A tryptophan on one of the target's helices was the landmark of this site, offering its broad indole ring beside a mixed surface of hydrophobic strands and charged side chains. The target was a bacterial ABC transporter permease, or possibly one domain of it, and the binder was a helical minibinder of 81 residues.

Target sequence: MYKIDPAKTELAEEFKANPFGPHSAELQKVLNVMRWEPMEGKHVLVNTVPHKEWCLAQLPGKRGVPVTLHEDVKFTDLGEAEWHIFKIRWKKHTGVELEG

Starting binder sequence: QTEEERLREKVERIIRLLEQLIERLAAEGEISPEERGNMENHVEMVKVLAETLQPEQIIYLILREAPDPEMLRTIEEILSQ

Backbone model:
Amino acid sequence: MYKIDPAKTELAEEFKANPFGPHSAELQKVLNVMRWEPMEGKHVLVNTVPHKEWCLAQLPGKRGVPVTLHEDVKFTDLGEAEWHIFKIRWKKHTGVELEG
Amino acid sequence: QTEEERLREKVERIIRLLEQLIERLAAEGEISPEERGNMENHVEMVKVLAETLQPEQIIYLILREAPDPEMLRTIEEILSQ
């Protein structure tokens, strides 16, 4: 399994500048690892207002349990929202907090 | 039929067609056990979301978190219909 290298911050800079792609091969590996995170507690985006607002959320580990919405963390810019989640996932995988 | 009902039907079809895709790829030896597991986890995520949220709230997430390009193409095709 690909291991995210915390020293390669240029990959995070690439994502911030272009969150929707196309992405370099190595950034794609980073994103695949992040997408493969276990469901329980995974940080994701939920549309709280169609086309206008996204909210940070965390998935449950099983069916019948509601998604946890972080109502105090909402975005109207999807690129900003994607960057927020990328930073959370980067810290989870590397232990290193990204700036910005 | 409301837009919500139409999207809900599409989400249910996504689940069914993704399960068929995973089974076919595994039977043909096209995916590893790890890849199969990641794909199955995505389908389970879609099921969890569909039980507790409205379809319009989760469409972006279903697309964005797809772990495999063929799954993504299948989802996109269903949503475009």

All structures and outcomes here were computed rather than measured, with binding judged from predicted complexes. At the start, the binder's second helix ran from that tryptophan, target W36, past target M39 and L59 to the loop carrying target R63. Its third helix faced target V44, N47, E82 and R89. Every replacement below was in the binder, and each variant was made from the best design so far.

## Variant 1: E51Q, R64Y, E65D

The prediction for E51Q, R64Y and E65D together was a large setback. All three original residues had formed salt bridges: binder E51 with target R63, binder R64 with target E82, and binder E65 with target K42 and R89. Two charges were removed and the third was put on a shorter side chain. The variant could not be placed reliably on the target, so the loss of charge pairing was only a plausible cause, and no single replacement could be blamed.

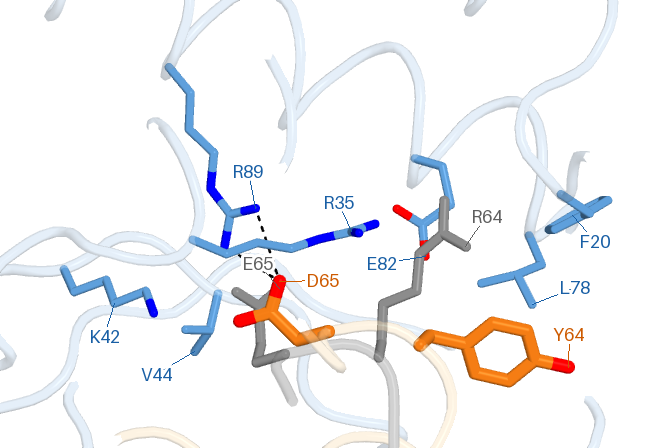
R64Y and E65D, with old side chains in gray and new ones in orange, near target residues in blue, including R35, K42, E82 and R89. The close-ups each come from a single predicted structure, whose polar contacts are dashed; only those that persist from model to model count as bonds in the text.

## Variant 2: T52Q

T52Q against the starting design gave the advantage in predicted binding to the variant. The threonine, at the end of the second helix, had rested against target P66. Glutamine kept that contact, added packing against target V67 and hydrogen-bonded to the backbone of target V65 and V67. Its longer reach probably let the amide find main-chain partners that the threonine hydroxyl could not. T52Q was carried forward.

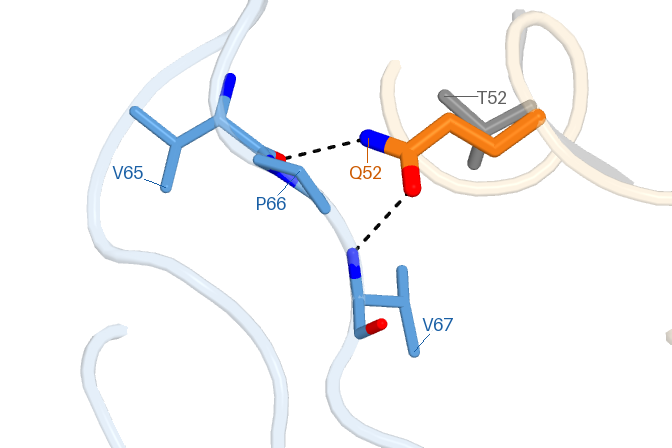
T52Q beside target V65, P66 and V67.

## Variant 3: M45W, R64A

M45W with R64A was predicted to weaken binding greatly. On the second helix, binder W45 lay against target M39 and P60, whereas methionine had touched target L59. On the third, binder A64 retained a backbone hydrogen bond to target R35 but lost the arginine's salt bridge to target E82 and its hydrogen bond to the backbone of target P19. Binder V48 also lost contact with target M39 and P60, perhaps displaced by the indole. Either replacement could have done the damage, and a new salt bridge from binder E44 to target R63 did not make up for it.

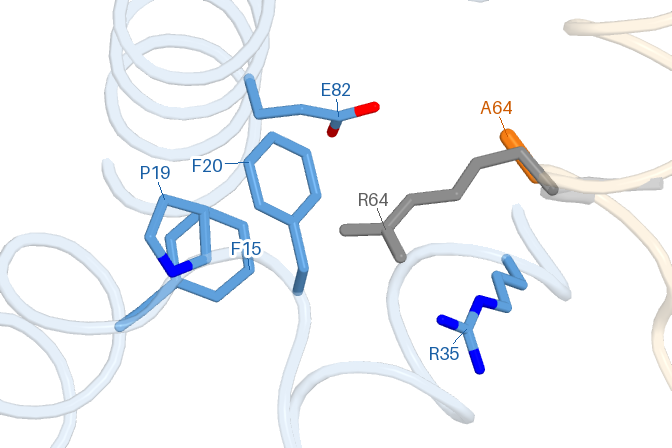
R64A with target F15, P19, F20, R35 and E82.

## Variant 4: P67I

P67I amounted to a large computed setback. The proline, in the loop after the third helix, had made a backbone hydrogen bond to target W36. Isoleucine exchanged this for packing against target R35 and W36. That exchange alone did not explain so large a penalty, though a side chain branched close to the backbone may have suited this loop poorly.

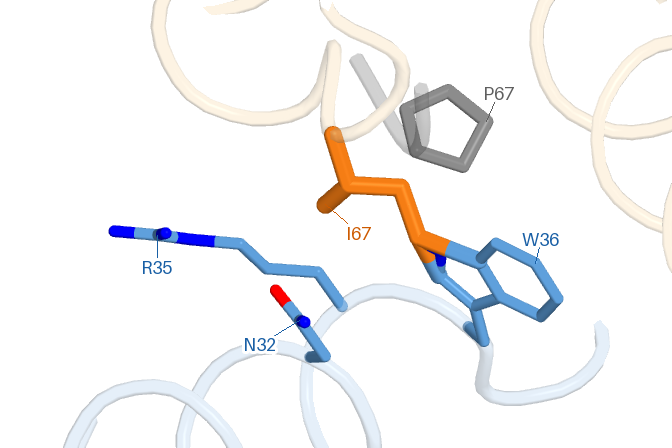
P67I next to target N32, R35 and W36.

## Variant 5: E9R, Q52T, P67K

Set against the combination of E9R, Q52T and P67K, the best design so far held a large advantage in predicted binding. No dependable model of the complex emerged, leaving only the old contacts to go on. Binder E9, on the first helix, had no consistent target partner. Q52T removed the amide that bonded to the target backbone, and P67K put a positive charge at a position near target R35. Both were reasonable suspects, but their effects could not be separated.

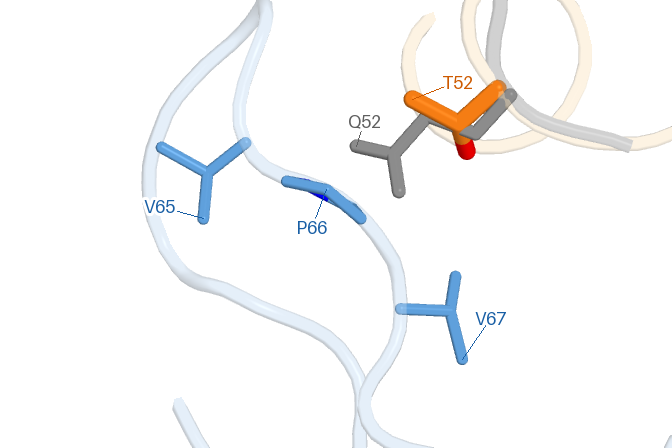
Q52T alongside target V65, P66 and V67.

## Variant 6: N38M

In the computational screen, N38M was predicted to leave binding about the same. Asparagine and methionine both leaned on target W36 from the second helix, and in the variant binder E34 and P67 also packed against that ring. A more hydrophobic side chain would ordinarily suit an indole, but here it brought no clear benefit and was not kept.

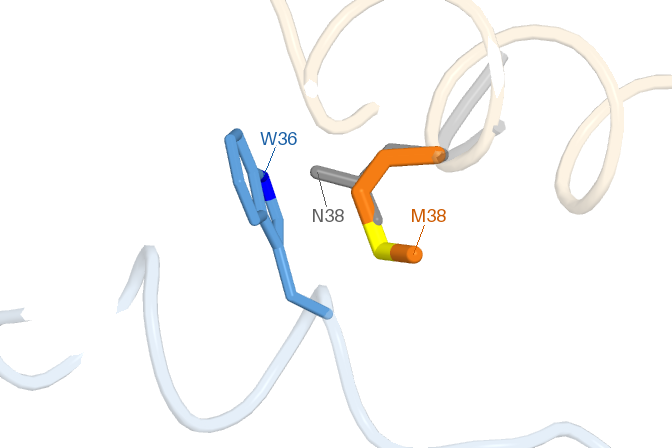
N38M beside target W36.

## Variant 7: Y60M

For Y60M, the modelled result was a severe setback. From the third helix, the tyrosine had packed against target L78 and E82 and hydrogen-bonded to the latter. Methionine lay instead against target L45 and W54, while binder L49 lost target L59 and binder Q57 lost its main-chain pairing with target N47. A rigid ring tipped with a hydroxyl seemed to seat this helix in a way that a flexible thioether could not.

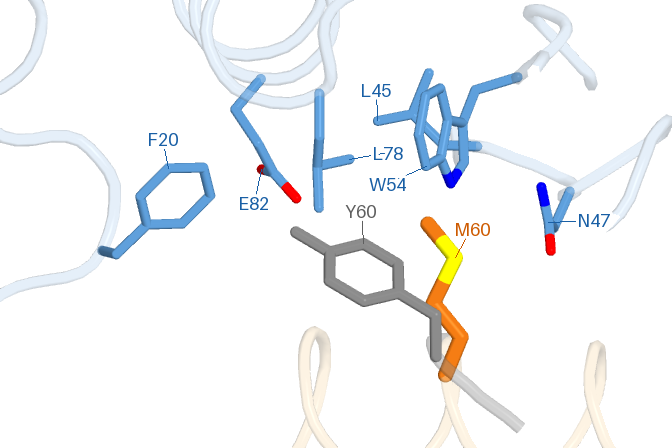
Y60M among target residues including L45, W54, L78 and E82.

## Variant 8: Q52T, Y60K

Q52T with Y60K fell far behind the best design so far in predicted binding. Binder T52 touched only target P66, giving up the glutamine's hydrogen bonds. Binder K60 bonded to target N47, abandoning the tyrosine's contacts with target L78 and E82. Although lysine could in principle pair with that glutamate, it did not here. The result fitted a need for tyrosine, but the return to threonine probably contributed too.

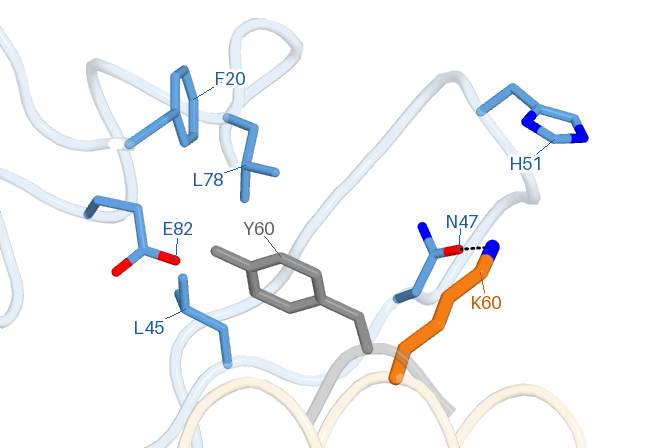
Y60K with nearby target residues including N47, L78 and E82.

## Variant 9: N38H, P67W

Together, N38H and P67W were predicted to strengthen binding. Binder H38 packed against target W36, as asparagine had, while binder W67 traded the proline's backbone hydrogen bond for packing against target R35 and W36. Isoleucine had touched the same pair and fared badly, so shape may have mattered: a flat indole can lie along an arginine or another ring. This variant did not show how the gain was divided, and both replacements were carried forward.

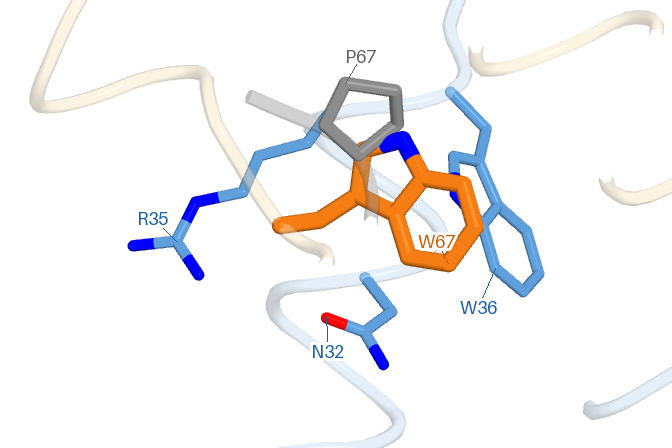
P67W next to target N32, R35 and W36.

## Variant 10: Q54P

Q54P came out as a neutral change in the predictions. Neither residue made lasting contact with the target from this loop between the second and third helices. Small gains nearby, including binder Q57 against target T48, made no clear difference. The loop appeared to tolerate proline, but the glutamine stayed.

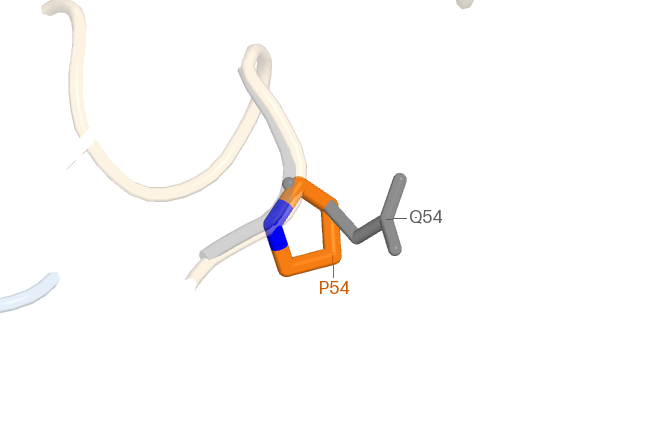
Q54P, with no target residue close enough to be drawn.

## Variant 11: H38A, E65Y, W67S

Comparing H38A, E65Y and W67S with the best design so far, predicted binding strongly favored the existing design. Binder A38 still touched target W36 and binder S67 hydrogen-bonded to it, but both rings were gone. Binder Y65 packed against target R35 and K42 and hydrogen-bonded to target R89 and the backbone of target H43, at the expense of the glutamate's salt bridges. The new contacts were probably poor substitutes for the lost charge pairing, the lost aromatic surface, or both.

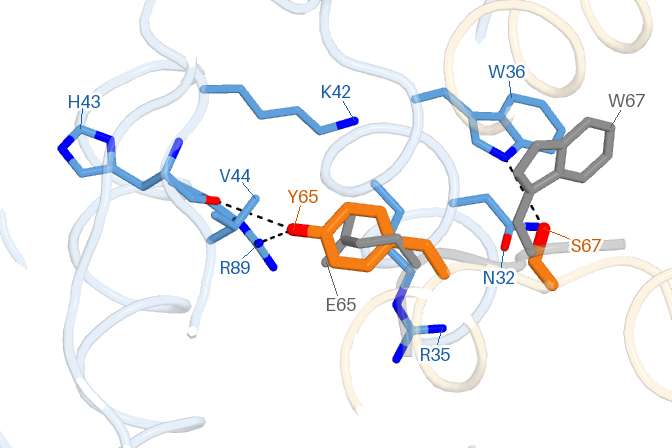
E65Y and W67S amid target residues including R35, W36, K42, H43 and R89.

## Variant 12: Q57S

Q57S was predicted to leave binding essentially unchanged. Early in the third helix, both residues made the same backbone-to-backbone hydrogen bond with target N47. Serine lost the glutamine's packing there but added a hydrogen bond to that residue's backbone. A contact made through the main chain would explain why the smaller side chain was tolerated. The replacement was not retained.

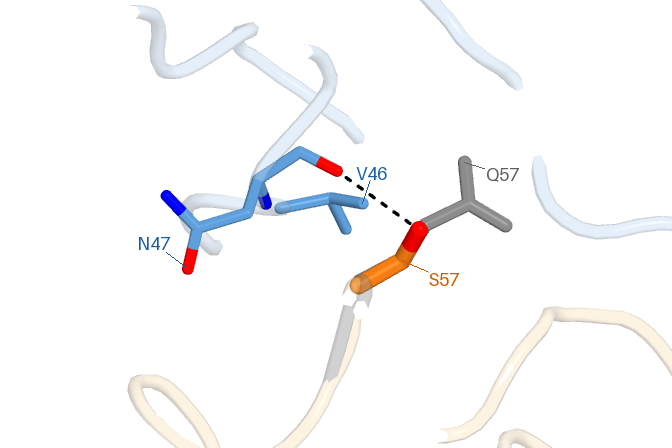
Q57S beside target V46 and N47.

## Variant 13: L53I, R64W

The computed verdict on L53I with R64W was a major setback. Binder L53, just past the second helix, had packed against target V46, and binder R64 had linked target E82 with the backbone of target P19. The variant found no convincing position on the target, so its contacts could not be read. Tryptophan cannot supply the arginine's charge, which made it the likelier cause, although isoleucine could not be cleared.

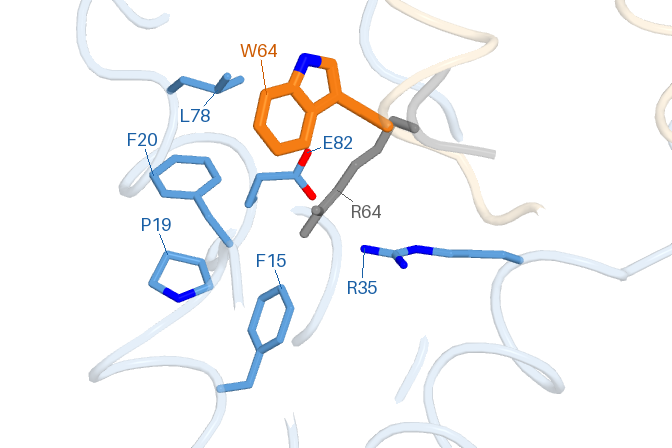
R64W with target residues including P19, F20, R35 and E82.

## Variant 14: W67G

W67G against the best design so far left the variant behind in predicted binding. Where the indole had packed against target R35 and W36, glycine only grazed target N32 and W36. Because binder H38 was unchanged, this comparison isolated a contribution from the tryptophan. Lost packing was the simplest reading, perhaps compounded by a more flexible loop.

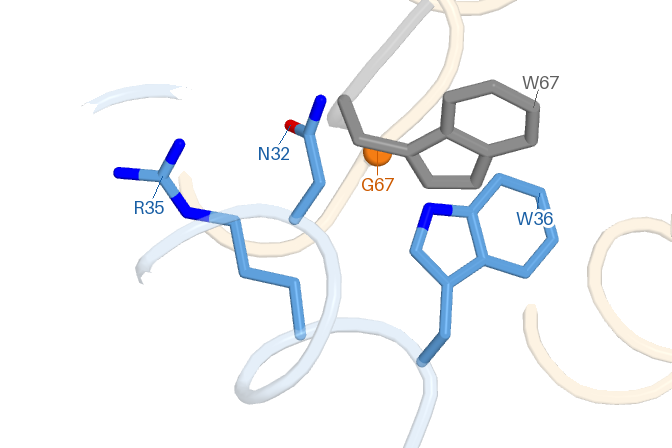
W67G near target N32, R35 and W36.

## Variant 15: E4T, L53F, L61A

In the screen, E4T, L53F and L61A were jointly predicted to strengthen binding. Binder L53 had touched only target V46, whereas phenylalanine also reached target V67 and L69, spreading across a hydrophobic patch on the strands. On the third helix, binder A61 merely brushed target V44 and L45, where leucine had packed against the valine. Binder position 4 had no steady contact before or after. The phenylalanine was the most plausible source of the gain, but it was not tested alone. All three replacements were carried forward.

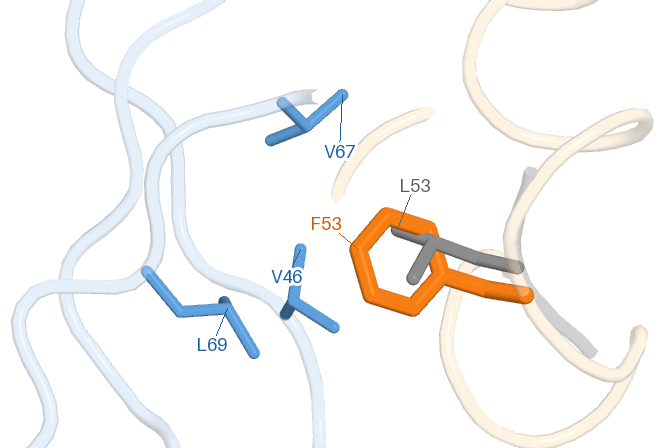
L53F with target V46, V67 and L69.

## Variant 16: L49V, E51S, R64G

L49V, E51S and R64G added up to a large predicted setback. Binder L49 had packed against target L59, binder E51 had paired with target R63, and binder R64 had lain against target F20 while bridging to target E82. All three side chains were shortened or removed, and glycine may also have loosened the third helix. The modelled complex was too uncertain to show which loss mattered most.

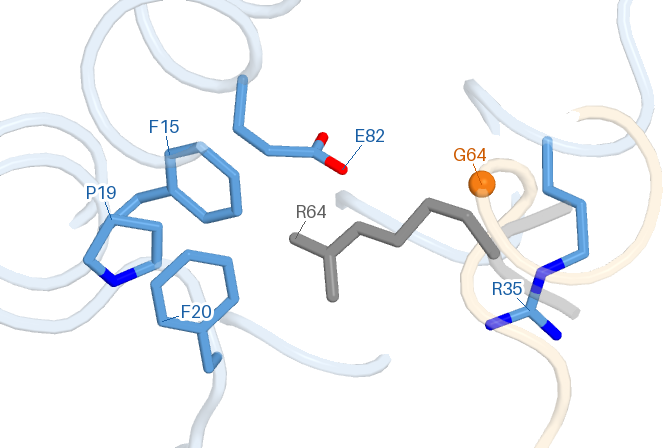
R64G with target F15, P19, F20, R35 and E82.

## The final design

Variant 15 was the best overall and ranked far above the start in predicted binding. It carried E4T, N38H, T52Q, L53F, L61A and P67W.

Final binder sequence: QTETERLREKVERIIRLLEQLIERLAAEGEISPEERGHMENHVEMVKVLAEQFQPEQIIYAILREAWDPEMLRTIEEILSQ

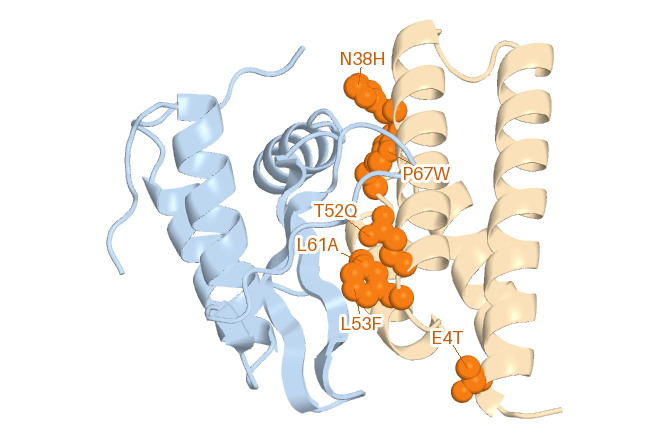
The whole final complex, with the target in pale blue, the binder in pale orange and the side chains that differ from the start as orange spheres.

The predictions favored a binder whose third helix met the target's charges precisely: tyrosine at binder position 60 and arginine at 64 for target E82, and glutamate at binder position 65 for target K42 and R89. Every variant that altered one of these fared far worse, though only the tyrosine was replaced alone. Along the second helix, the favored designs kept hydrophobic side chains at binder positions 45, 48 and 49 over target M39, L59 and P60, with binder E51 opposite target R63, although none of these was tested singly.

The predictions also favored glutamine at binder position 52 to reach the backbone of target V65 and V67, and tryptophan at binder position 67 to cover target R35 and W36. Binder F53 on the hydrophobic strands and binder H38 beside target W36 belonged to improved combinations, without separate evidence for either. Binder positions 38, 54 and 57 tolerated the single replacements tried. What the predictions argued against was stripping out the salt bridges, giving binder position 60 a flexible side chain, returning to threonine at 52, or putting isoleucine or a very small residue at 67.